User: The target is phosphohistidine phosphatase from Gemmatimonadetes, possibly one domain of it, and the binder is a 72-residue minibinder.
Target sequence: MNLYLVRHGQAKSETLDPERPLTDVGVQTATRVARFLGKGEHVSVAEIRHSTKLRARQTAEIFSAEAGLRAPLLEMSGLEPMADVVANAAELSHVSHDLMIVGHLPHLSRLASLLVTGNADFDAFSFRECSVLHLRREEDGAREVWRVVWLLYPGLIGRL
Starting binder sequence: MVYLTDDDDNPGSVTLYNLEKNESYTAYLYYFSDGDIKYKEFDFTTDDSDGDSKTLESEKDIFMIRIERRRQ

Here is the predicted structure of the unmutated complex.
């Protein structure tokens, strides 16, 4: 089972817009990352989940359109920046289809650390806006483990 | 386990933490050169040492890291 954890794109400050939509830079970065995933990595998912925040929804929409993903988008509570990672990790252990989640820090970093190391407070992952972490749940003898396949760090991808 | 050492503008090295012991790995560090996507490949093995981390030196700005275990 493949899991793709996505931090939303750069968003406007609350002062500029209380709904905090993506900036033009945020849209451009999300578009370029999504196109790379669709052409370069051939990412495929059966479902895209995103938080209730506008910036997460907009990022999920861009990724779906620009990576050519044919998956329903599901807006979910429980993906907020301070959401419960233990509950989310337990639910993910029962998901058998490939999945993308668009969310926020610190939740994404804590969730990834919990899945991979068993410790949500192990500071193992650095996400920038539009970073994508590919985790895979694999069998390891009698148990299942989460392994890192790749991490995309988009700070330099803007040169595409 | 992957943790990027993030120099905000130019990460010249990547440190991998919490690797499985007694395993063989290939890491691919991706960069841009002359408008093309390229990568540098690193093959390495881990032993029984505790607290292992593996630092991979890249002379290029890295935008993506792929980790593979060599099971055979």
């Amino acid at each position: 089972m493949n899991l793709y954890l996505v931090r939303h794109g750069q968003a406007k400050s609350e002062t500029l817009d209380p709904e905090r939509p993506l900036t033009d830079v945020g849209v451009q970065t999300a578009t370029r990352v999504a196109r790379f995933l669709g052409k370069g990595e051939h990412v495929s998912v059966a479902e895209i989940r995103h938080s209730t925040k506008l910036r997460a929804r907009q990022t999920a929409e861009i990724f779906s359109a620009e990576a050519g993903l044919r998956a329903p988008l599901l807006e979910m509570s429980g993906l907020e920046p301070m959401a419960d990672v233990v509950a989310n990790a337990a639910e993910l252990s029962h998901v058998s289809h490939d999945l993308m989640i668009v969310g926020h820090l610190p939740h994404l970093s804590r969730l990834a650390s919990l899945l991979v190391t068993g410790n949500a407070d192990f500071d193992a992952f650095s996400f920038r806006e539009c970073s994508v972490l590919h985790l895979r749940r694999e069998e390891d003898g009698a148990r299942e483990v989460w392994r890192v396949v790749w991490l995309l760090y988009p700070g330099l991808i803007g040169r595409l | 386990m992957v943790y990027l050492t993030d120099d905000d503008d130019n990460p010249g090295s990547v440190t991998l933490y919490n690797l499985e012991k007694n395993e063989s790995y290939t890491a691919y560090l991706y960069y841009f050169s002359d408008g093309d996507i390229k990568y540098k490949e690193f093959d390495f093995t881990t032993d029984d040492s505790d607290g292992d981390s593996k630092t991979l030196e890249s002379e290029k700005d890295i935008f993506m890291i792929r980790i593979e275990r060599r099971r055979q």
All structures and effects discussed here are computed: each effect comes from how a structure prediction model scores the interface, and no experiment has confirmed any of them. Step 1 makes one change to the starting design, F63→T, in the binder's strand 6. What does it do?

Expert: It is predicted to impair binding badly, so the starting design remains the baseline. F63 packs against target F36, while its backbone pairs with the backbone of target Y153. The model gives no reliable placement for T63, so its new contacts are unknown. A likely reason for the drop is that threonine is smaller and more polar than phenylalanine, and offers less to a greasy neighbor like F36.

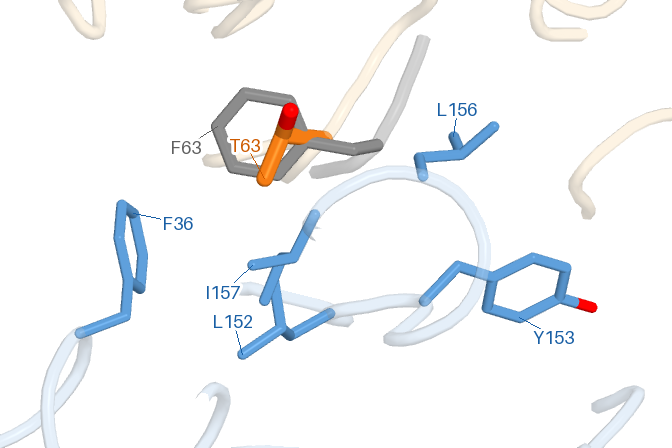
F63→T with the old side chain in gray, the new one in orange and target residues, including F36 and Y153, in blue. These views use one predicted model apiece and draw its polar contacts as dashes; the text follows the consensus of the predictions, so the two can differ.

User: Step 2 goes to strand 1 of the binder, with Y3→E. How does that compare with the baseline?

Expert: Predicted affinity is lower, and the change is not kept. In the baseline Y3 only grazes target A124 and F125. Where E3 would sit is uncertain, since the variant's pose can't be trusted. Still, a negative charge probably suits this spot poorly, because the target residues nearest to it are nonpolar and offer the charge no partner.

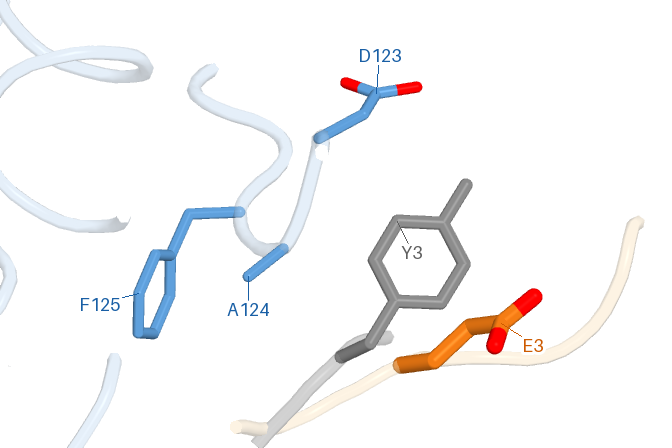
Y3→E near target D123, A124 and F125.

User: Step 3 combines three changes: N18→K and E20→Q in loops, and I65→L in strand 6. Does the set help?

Expert: No, the triple variant is expected to be a weaker binder, and the baseline stands. Before the changes, N18 lightly touches target T117, E20 forms a salt bridge with target R147 while sitting near the like-charged D140, and I65 pairs backbone to backbone with target L151. The new contacts can't be read with confidence. Glutamine has no charge, so losing the salt bridge to R147 may be part of the cost, but the three changes come together and none can be singled out.

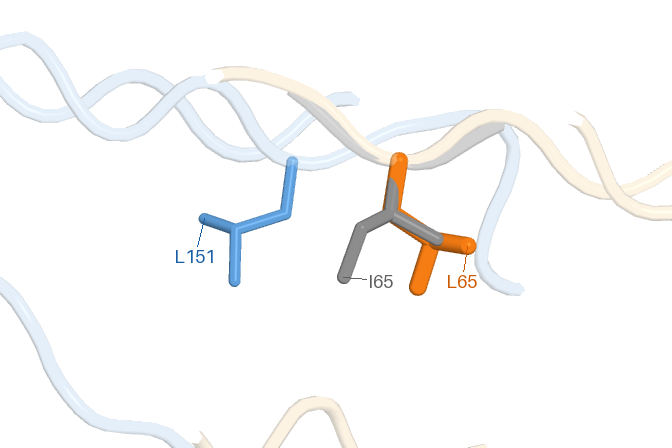
I65→L beside target L151.

User: Step 4 is V2→Q, at the start of strand 1. What happens when that valine becomes polar?

Expert: The change is computed to be unfavorable, so V2 stays. It has only slight contact with target A124 and F125, and the model doesn't settle on a dependable position for Q2. The plausible explanation is polarity: glutamine's amide gains little beside nonpolar neighbors that valine suits better.

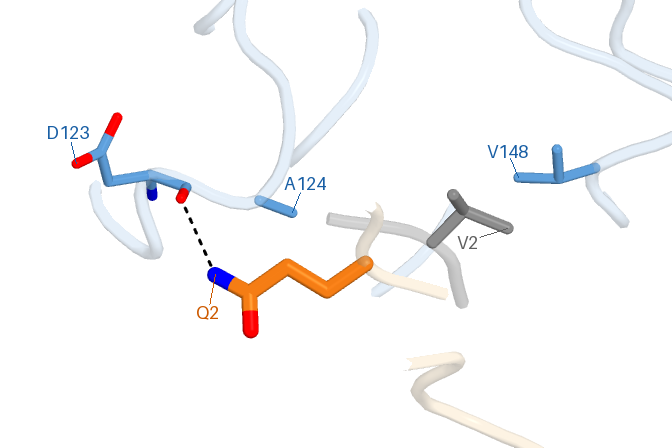
V2→Q near target D123, A124 and V148.

User: Step 5 stays in strand 1 and swaps a polar residue for a greasy one, T5→I. Is there anything for it to touch?

Expert: There is, and the change is predicted to improve binding by a large margin. T5 has no lasting contact with the target, whereas I5 packs against target Y153. Elsewhere, the binder's I37 loses its contact with target F36, yet the design still comes out well ahead. Isoleucine's larger nonpolar side chain probably makes use of the tyrosine's surface in a way threonine does not. The design with I5 becomes the new baseline.

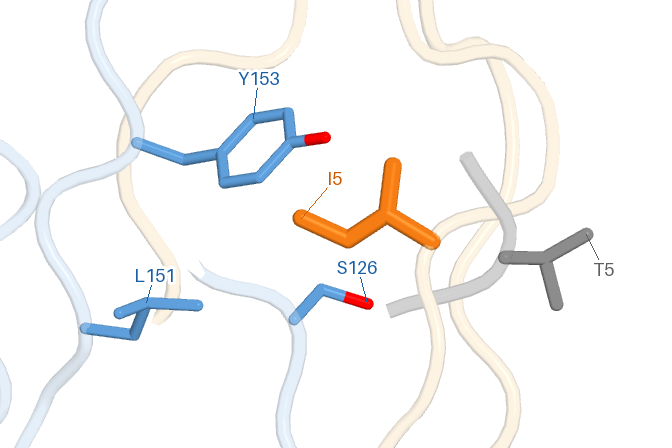
T5→I with target S126, L151 and Y153.

User: Step 6 builds on that with D8→E, a loop change that keeps the negative charge and lengthens the side chain. Does the extra length matter?

Expert: Hardly: the variant is predicted to bind about as well as the baseline, and it is not carried forward. The backbone of residue 8 keeps its hydrogen bond to target R128, but the hydrogen bond between D8 and target Y153 disappears. Meanwhile M1 picks up a contact with target V148, and Y3 with target S126 and L133. These gains may offset the loss, which would fit the level result.

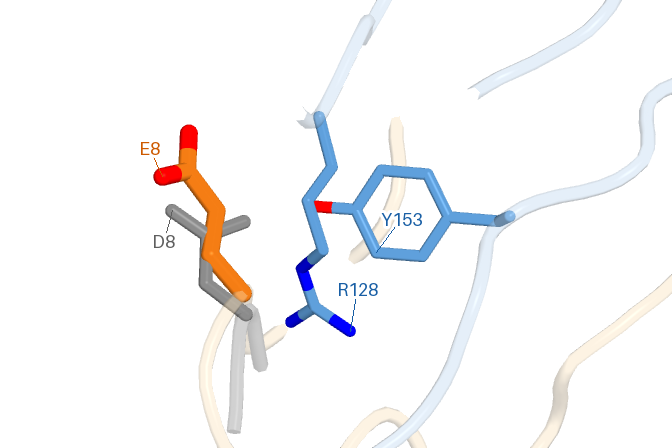
D8→E with target R128 and Y153.

User: Step 7 makes three changes to the baseline that still has D8: L4→K in strand 1, plus N18→I and L19→F in a loop. What is the combined effect?

Expert: The trio ranks much lower in the predictions, and the baseline is unchanged. L4 packs on target A124, but K4 only brushes it. N18 has light contact with target V116, T117 and F122, and I18 has none that lasts. F19 does gain a contact with target F122, where L19 had nothing steady. Away from the changed residues, D8 loses its backbone hydrogen bond to target R128, and P11 loses its packing on target Y153. Those losses may outweigh the new aromatic contact, though the contacts don't show which change is responsible.

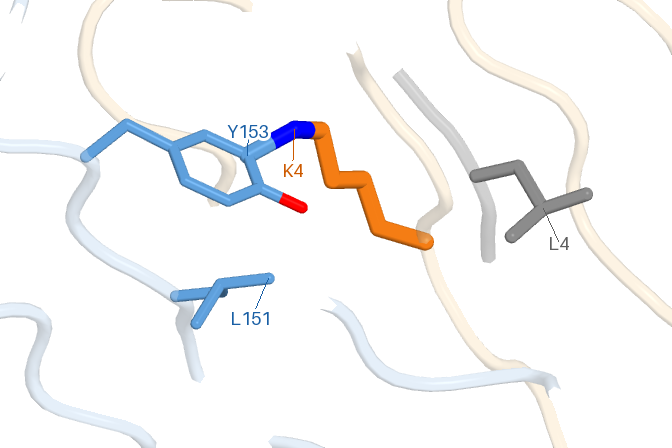
L4→K near target L151 and Y153.

User: Step 8 is a single change in strand 2, Y17→Q. What does the tyrosine do there?

Expert: Y17 packs on target F122, and replacing it is predicted to impair binding severely. The baseline keeps its tyrosine. No trustworthy pose shows where Q17 goes, but glutamine has no aromatic ring and is more polar, so it is probably a poor substitute against a phenylalanine.

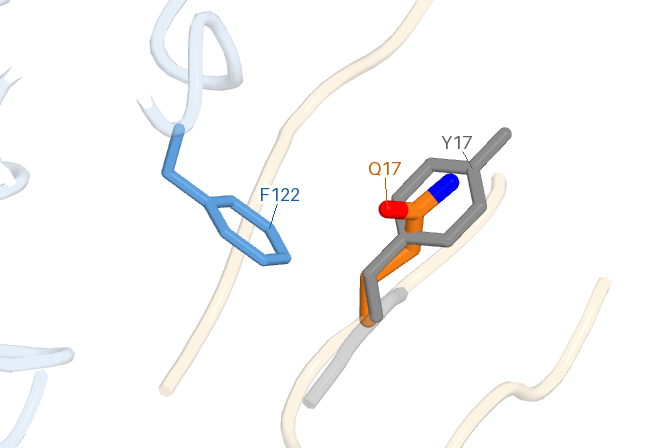
Y17→Q facing target F122.

User: Step 9 has four changes: Y3→F in strand 1, D7→P in a loop, and F63→L and I67→L in strand 6. How does the group fare?

Expert: It is expected to be a far weaker binder, so all four are dropped. In the baseline, Y3 packs on target V148 and L151, and its side chain hydrogen-bonds to the backbone of L151. D7 lightly touches target R128. F63 packs on target F36, L152 and L160 and pairs with the backbone of Y153, while I67 pairs with the backbone of V149. The variant's own contacts are unclear. Leucine at 63 is nonpolar but not aromatic, which may count against it given how badly step 1 went at the same position. The group as a whole still can't be untangled.

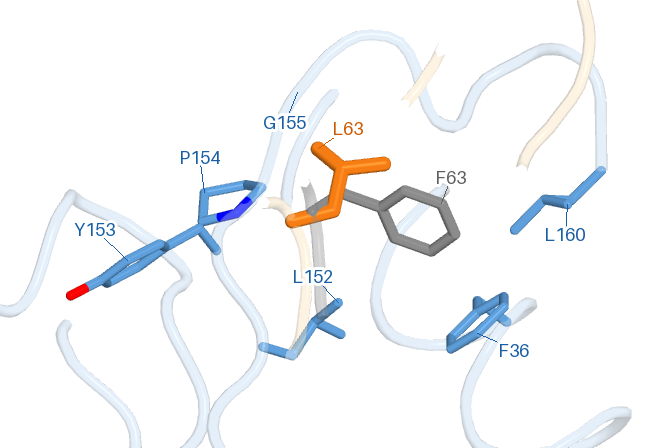
F63→L with target F36, L152, Y153 and L160.

User: Step 10 tries Y3→F again, this time with E20→A and I65→L. Do the contacts say more here?

Expert: They do, and the set is computed to be strongly unfavorable, leaving the baseline in place. F3 still packs on target V148 and L151 and adds F125, but the side-chain hydrogen bond to the backbone of L151 is gone. A20 has no lasting contact, so the salt bridge to target R147 is lost. L65 keeps its backbone pairing with target L151, and I37 regains its contact with target F36. The missing charge pair at position 20 is a reasonable suspect, but the set doesn't prove it.

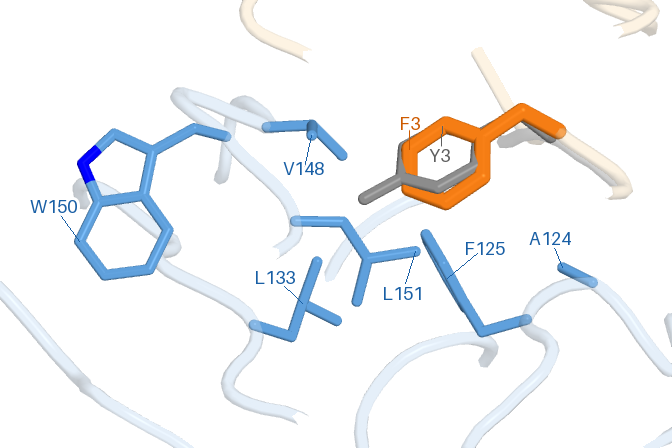
Y3→F with target F125, V148 and L151.

User: Step 11 changes V2→Y, F32→L, I65→R and R66→N, across strands 1, 3 and 6. What is at stake?

Expert: A good deal, it seems: predicted affinity is much lower, and none of the four is kept. V2 packs on target F122, A124 and F125, and F32 on target R159 and L160. I65 pairs with the backbone of target L151. R66 forms a salt bridge with target E41 and packs on target W150. The model offers no firm picture of the replacements. Asparagine is neutral, so it can't replace arginine's salt bridge, and that may contribute, but the blame can't be divided.

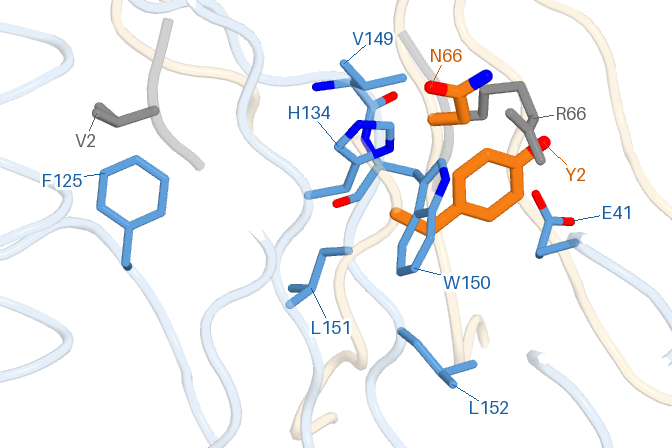
V2→Y and R66→N with target E41, F125 and W150.

User: Step 12 combines Y3→I, D8→E and I65→V. Position 3 has now seen glutamate and phenylalanine. What does isoleucine do?

Expert: With its two companions, it is predicted to improve binding, and all three changes enter the new baseline. I3 gives up tyrosine's side-chain hydrogen bond but keeps packing on target V148 and L151, and its backbone now pairs with that of target S126. E8 keeps the backbone bond to target R128 and loses the one to Y153. V65 keeps its pairing with target L151. Elsewhere, N18 packs on target T117 and R69 forms a salt bridge with target E138. D8→E alone makes no real difference in step 6, so the gain probably lies with the other changes or with the combination.

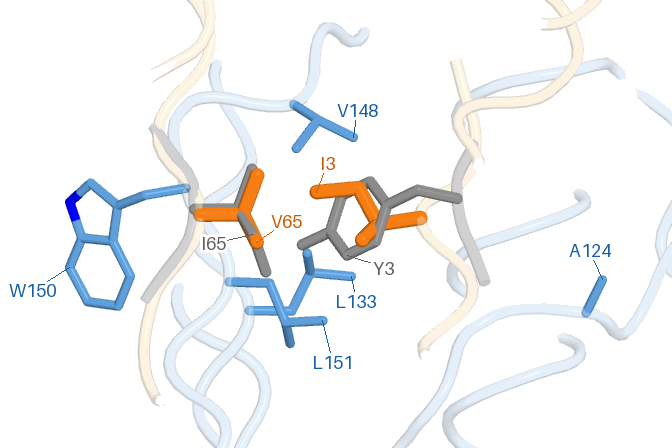
Y3→I and I65→V with target V148, W150 and L151.

User: Step 13 puts larger side chains into that baseline: I3→F, L4→F and V65→L. Does more bulk give more grip?

Expert: Not by this prediction: the variant ranks lower, and the baseline holds. F3 packs on target F125, L133, V148 and L151, a wider set than I3 reaches, but the backbone pairing with target S126 is lost. L4's faint contact with target A124 and S126 disappears with F4. L65 pairs with target L151 just as V65 does. The lost backbone bond may cost more than the extra ring contacts return, although the changes are not tested apart.

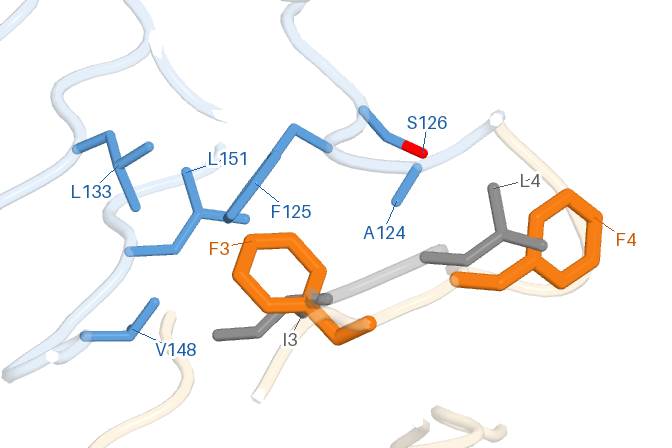
I3→F and L4→F with target F125, S126, L133 and V148.

User: Step 14 has four changes: M1→Y, I3→T, I5→V and M64→F. What do the original residues contribute?

Expert: Apparently a lot, since the variant is expected to be a much weaker binder and is set aside. M1 packs on target V148. I3 packs on V148 and L151 and pairs with S126. I5 packs on target S126 and Y153, and its backbone hydrogen-bonds to S126. M64 packs on target F36, E41, W150 and L152. No dependable pose shows what replaces these contacts. Threonine is more polar than isoleucine and valine is smaller, so strand 1 may lose nonpolar contact, but the effect of each change remains unknown.

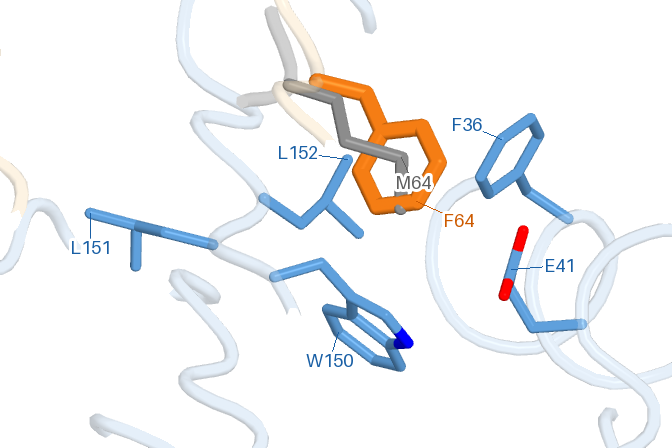
M64→F with target F36, E41, W150 and L152.

User: Step 15 changes L4→K, D36→E, D52→Q and I67→V. Two of those positions, 36 and 52, don't seem to face the target. Does anything shift?

Expert: The set is computed to be favorable, and all four changes join the baseline, yet the contacts don't explain why. K4 brushes target A124 and S126 just as L4 does. Residues 36 and 52 have no steady contact before or after. V67 keeps the backbone pairing with target V149. The one recorded difference is a loss: D61 no longer forms a salt bridge with target R159. The benefit can't be assigned to any one change.

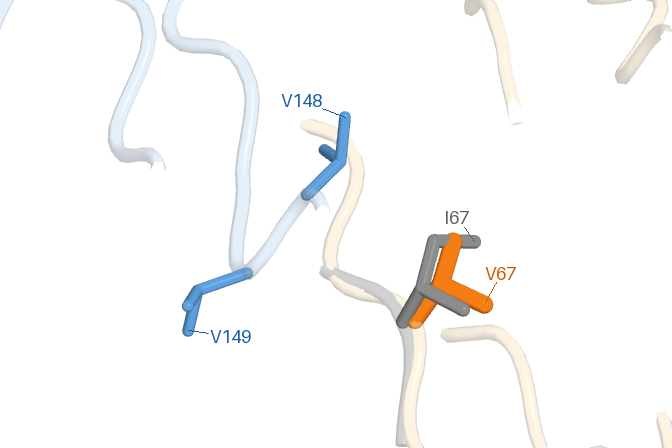
I67→V beside target V148 and V149.

User: Step 16 applies E8→H, I37→T, F63→Y and R66→E to the new baseline. The last one reverses a charge. What follows?

Expert: A large predicted loss of affinity, so the baseline stays as it is. H8 keeps the backbone bond to target R128 but no longer packs on Y153. T37 loses I37's contact with target F36. Y63 keeps everything F63 has: packing on target F36 and L160, and pairing with Y153. E66 still packs on target W150, but the salt bridge with target E41 is gone. K4 gains a salt bridge with target D123, while R69 loses its own with E138. Placing a glutamate where an arginine met target E41 probably turns attraction into repulsion, though the other changes may also contribute.

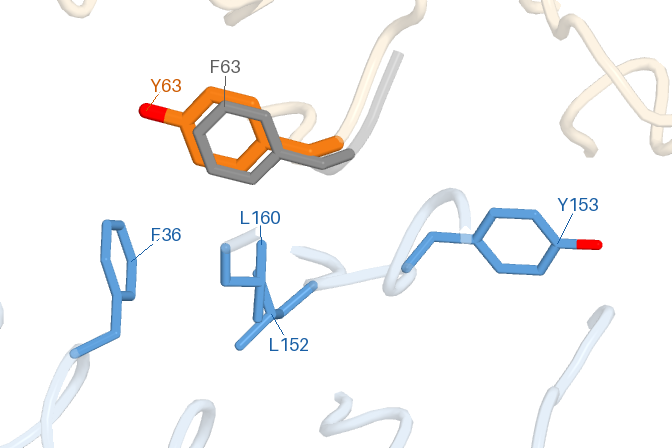
F63→Y with target F36, L152, Y153 and L160.

User: Step 17 is also a charge reversal, but a single one: E41→K in the binder's strand 4. Is this residue close to the target?

Expert: No, and the change is predicted to leave binding about the same. The binder's own E41, not to be confused with target E41, has no steady contact with the target, and neither does K41. That distance is probably why even a reversed charge matters so little. The baseline is not replaced.

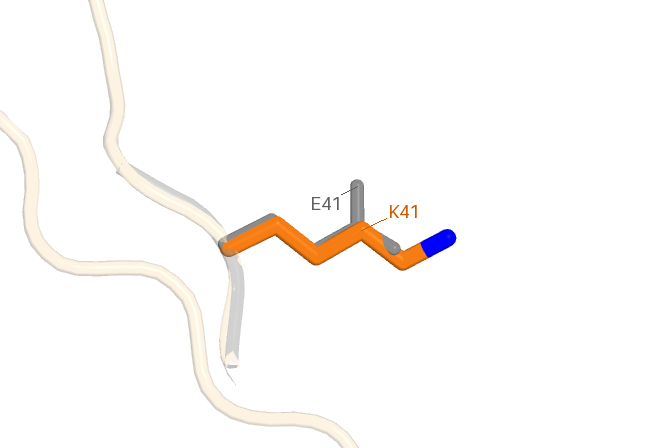
E41→K on the binder, with no target residue close enough to be drawn.

User: Step 18 returns to position 2 with V2→A, a smaller but still nonpolar residue. Does the lost size show?

Expert: Not in the ranking: the variant is computed to be on a par with the baseline, which is kept. V2 packs on target F122 and F125, and A2 on F122 and A124. Around it, I3 gains a backbone pairing with target A124, and K4 gains a salt bridge with D123 and packing on F125. In exchange, Y17 loses its contact with target F122 and N18 its contact with T117. The gains and losses may roughly cancel.

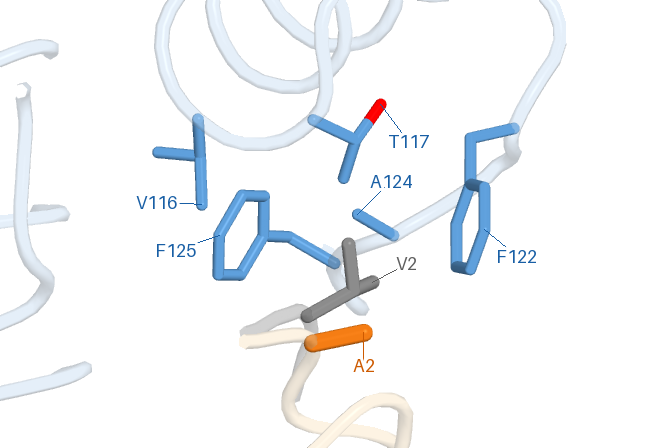
V2→A with target F122, A124 and F125.

User: Which design is best overall, then?

Expert: It is the baseline set in step 15, which is predicted to bind far better than the starting design. It carries Y3→I, L4→K, T5→I, D8→E, D36→E, D52→Q, I65→V and I67→V.
Final binder sequence: MVIKIDDEDNPGSVTLYNLEKNESYTAYLYYFSDGEIKYKEFDFTTDDSDGQSKTLESEKDIFMVRVERRRQ

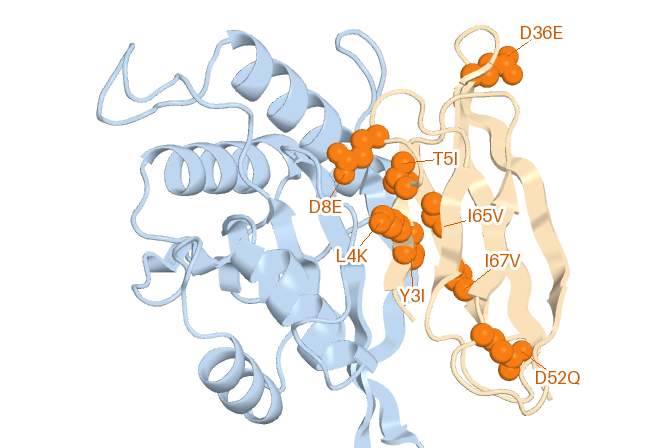
The whole final complex, with the target in pale blue, the binder in pale orange and the side chains that differ from the start as orange spheres.

User: What does this target want from a binder?

Expert: The predictions favor a nonpolar strand 1. Isoleucine at 5, against target Y153, is the clearest single gain. Position 3 also favors isoleucine, though that comes from a combined step; glutamate alone does worse there, and phenylalanine appears only in losing sets. Position 2 accepts valine or alanine but not glutamine.

Aromatic side chains suit two places. F63 meets target F36, and threonine there is costly; leucine and tyrosine appear only in losing sets, so their own effects are unsettled. Y17 faces target F122, and glutamine is costly there, although step 18 loses that contact without a drop in rank.

Charges should be matched to the target. E20 pairs with target R147, R66 with target E41 and R69 with target E138. Every set that neutralizes or reverses 20 or 66 is predicted to do worse, but always alongside other changes.

In strand 6, V65 and V67 pair through their backbones with target L151 and V149. Valine at both belongs to improving sets, while leucine appears only in losing ones. M64, against target F36, W150 and L152, is best left alone until it is tested singly, as are F32 and I37.

Position 8 takes aspartate or glutamate about equally, and the binder's position 41, away from the target, tolerates a charge reversal. What to avoid, on these predictions, is polar or charged residues against the nonpolar patches, and lost or reversed charges opposite target R147 and E41.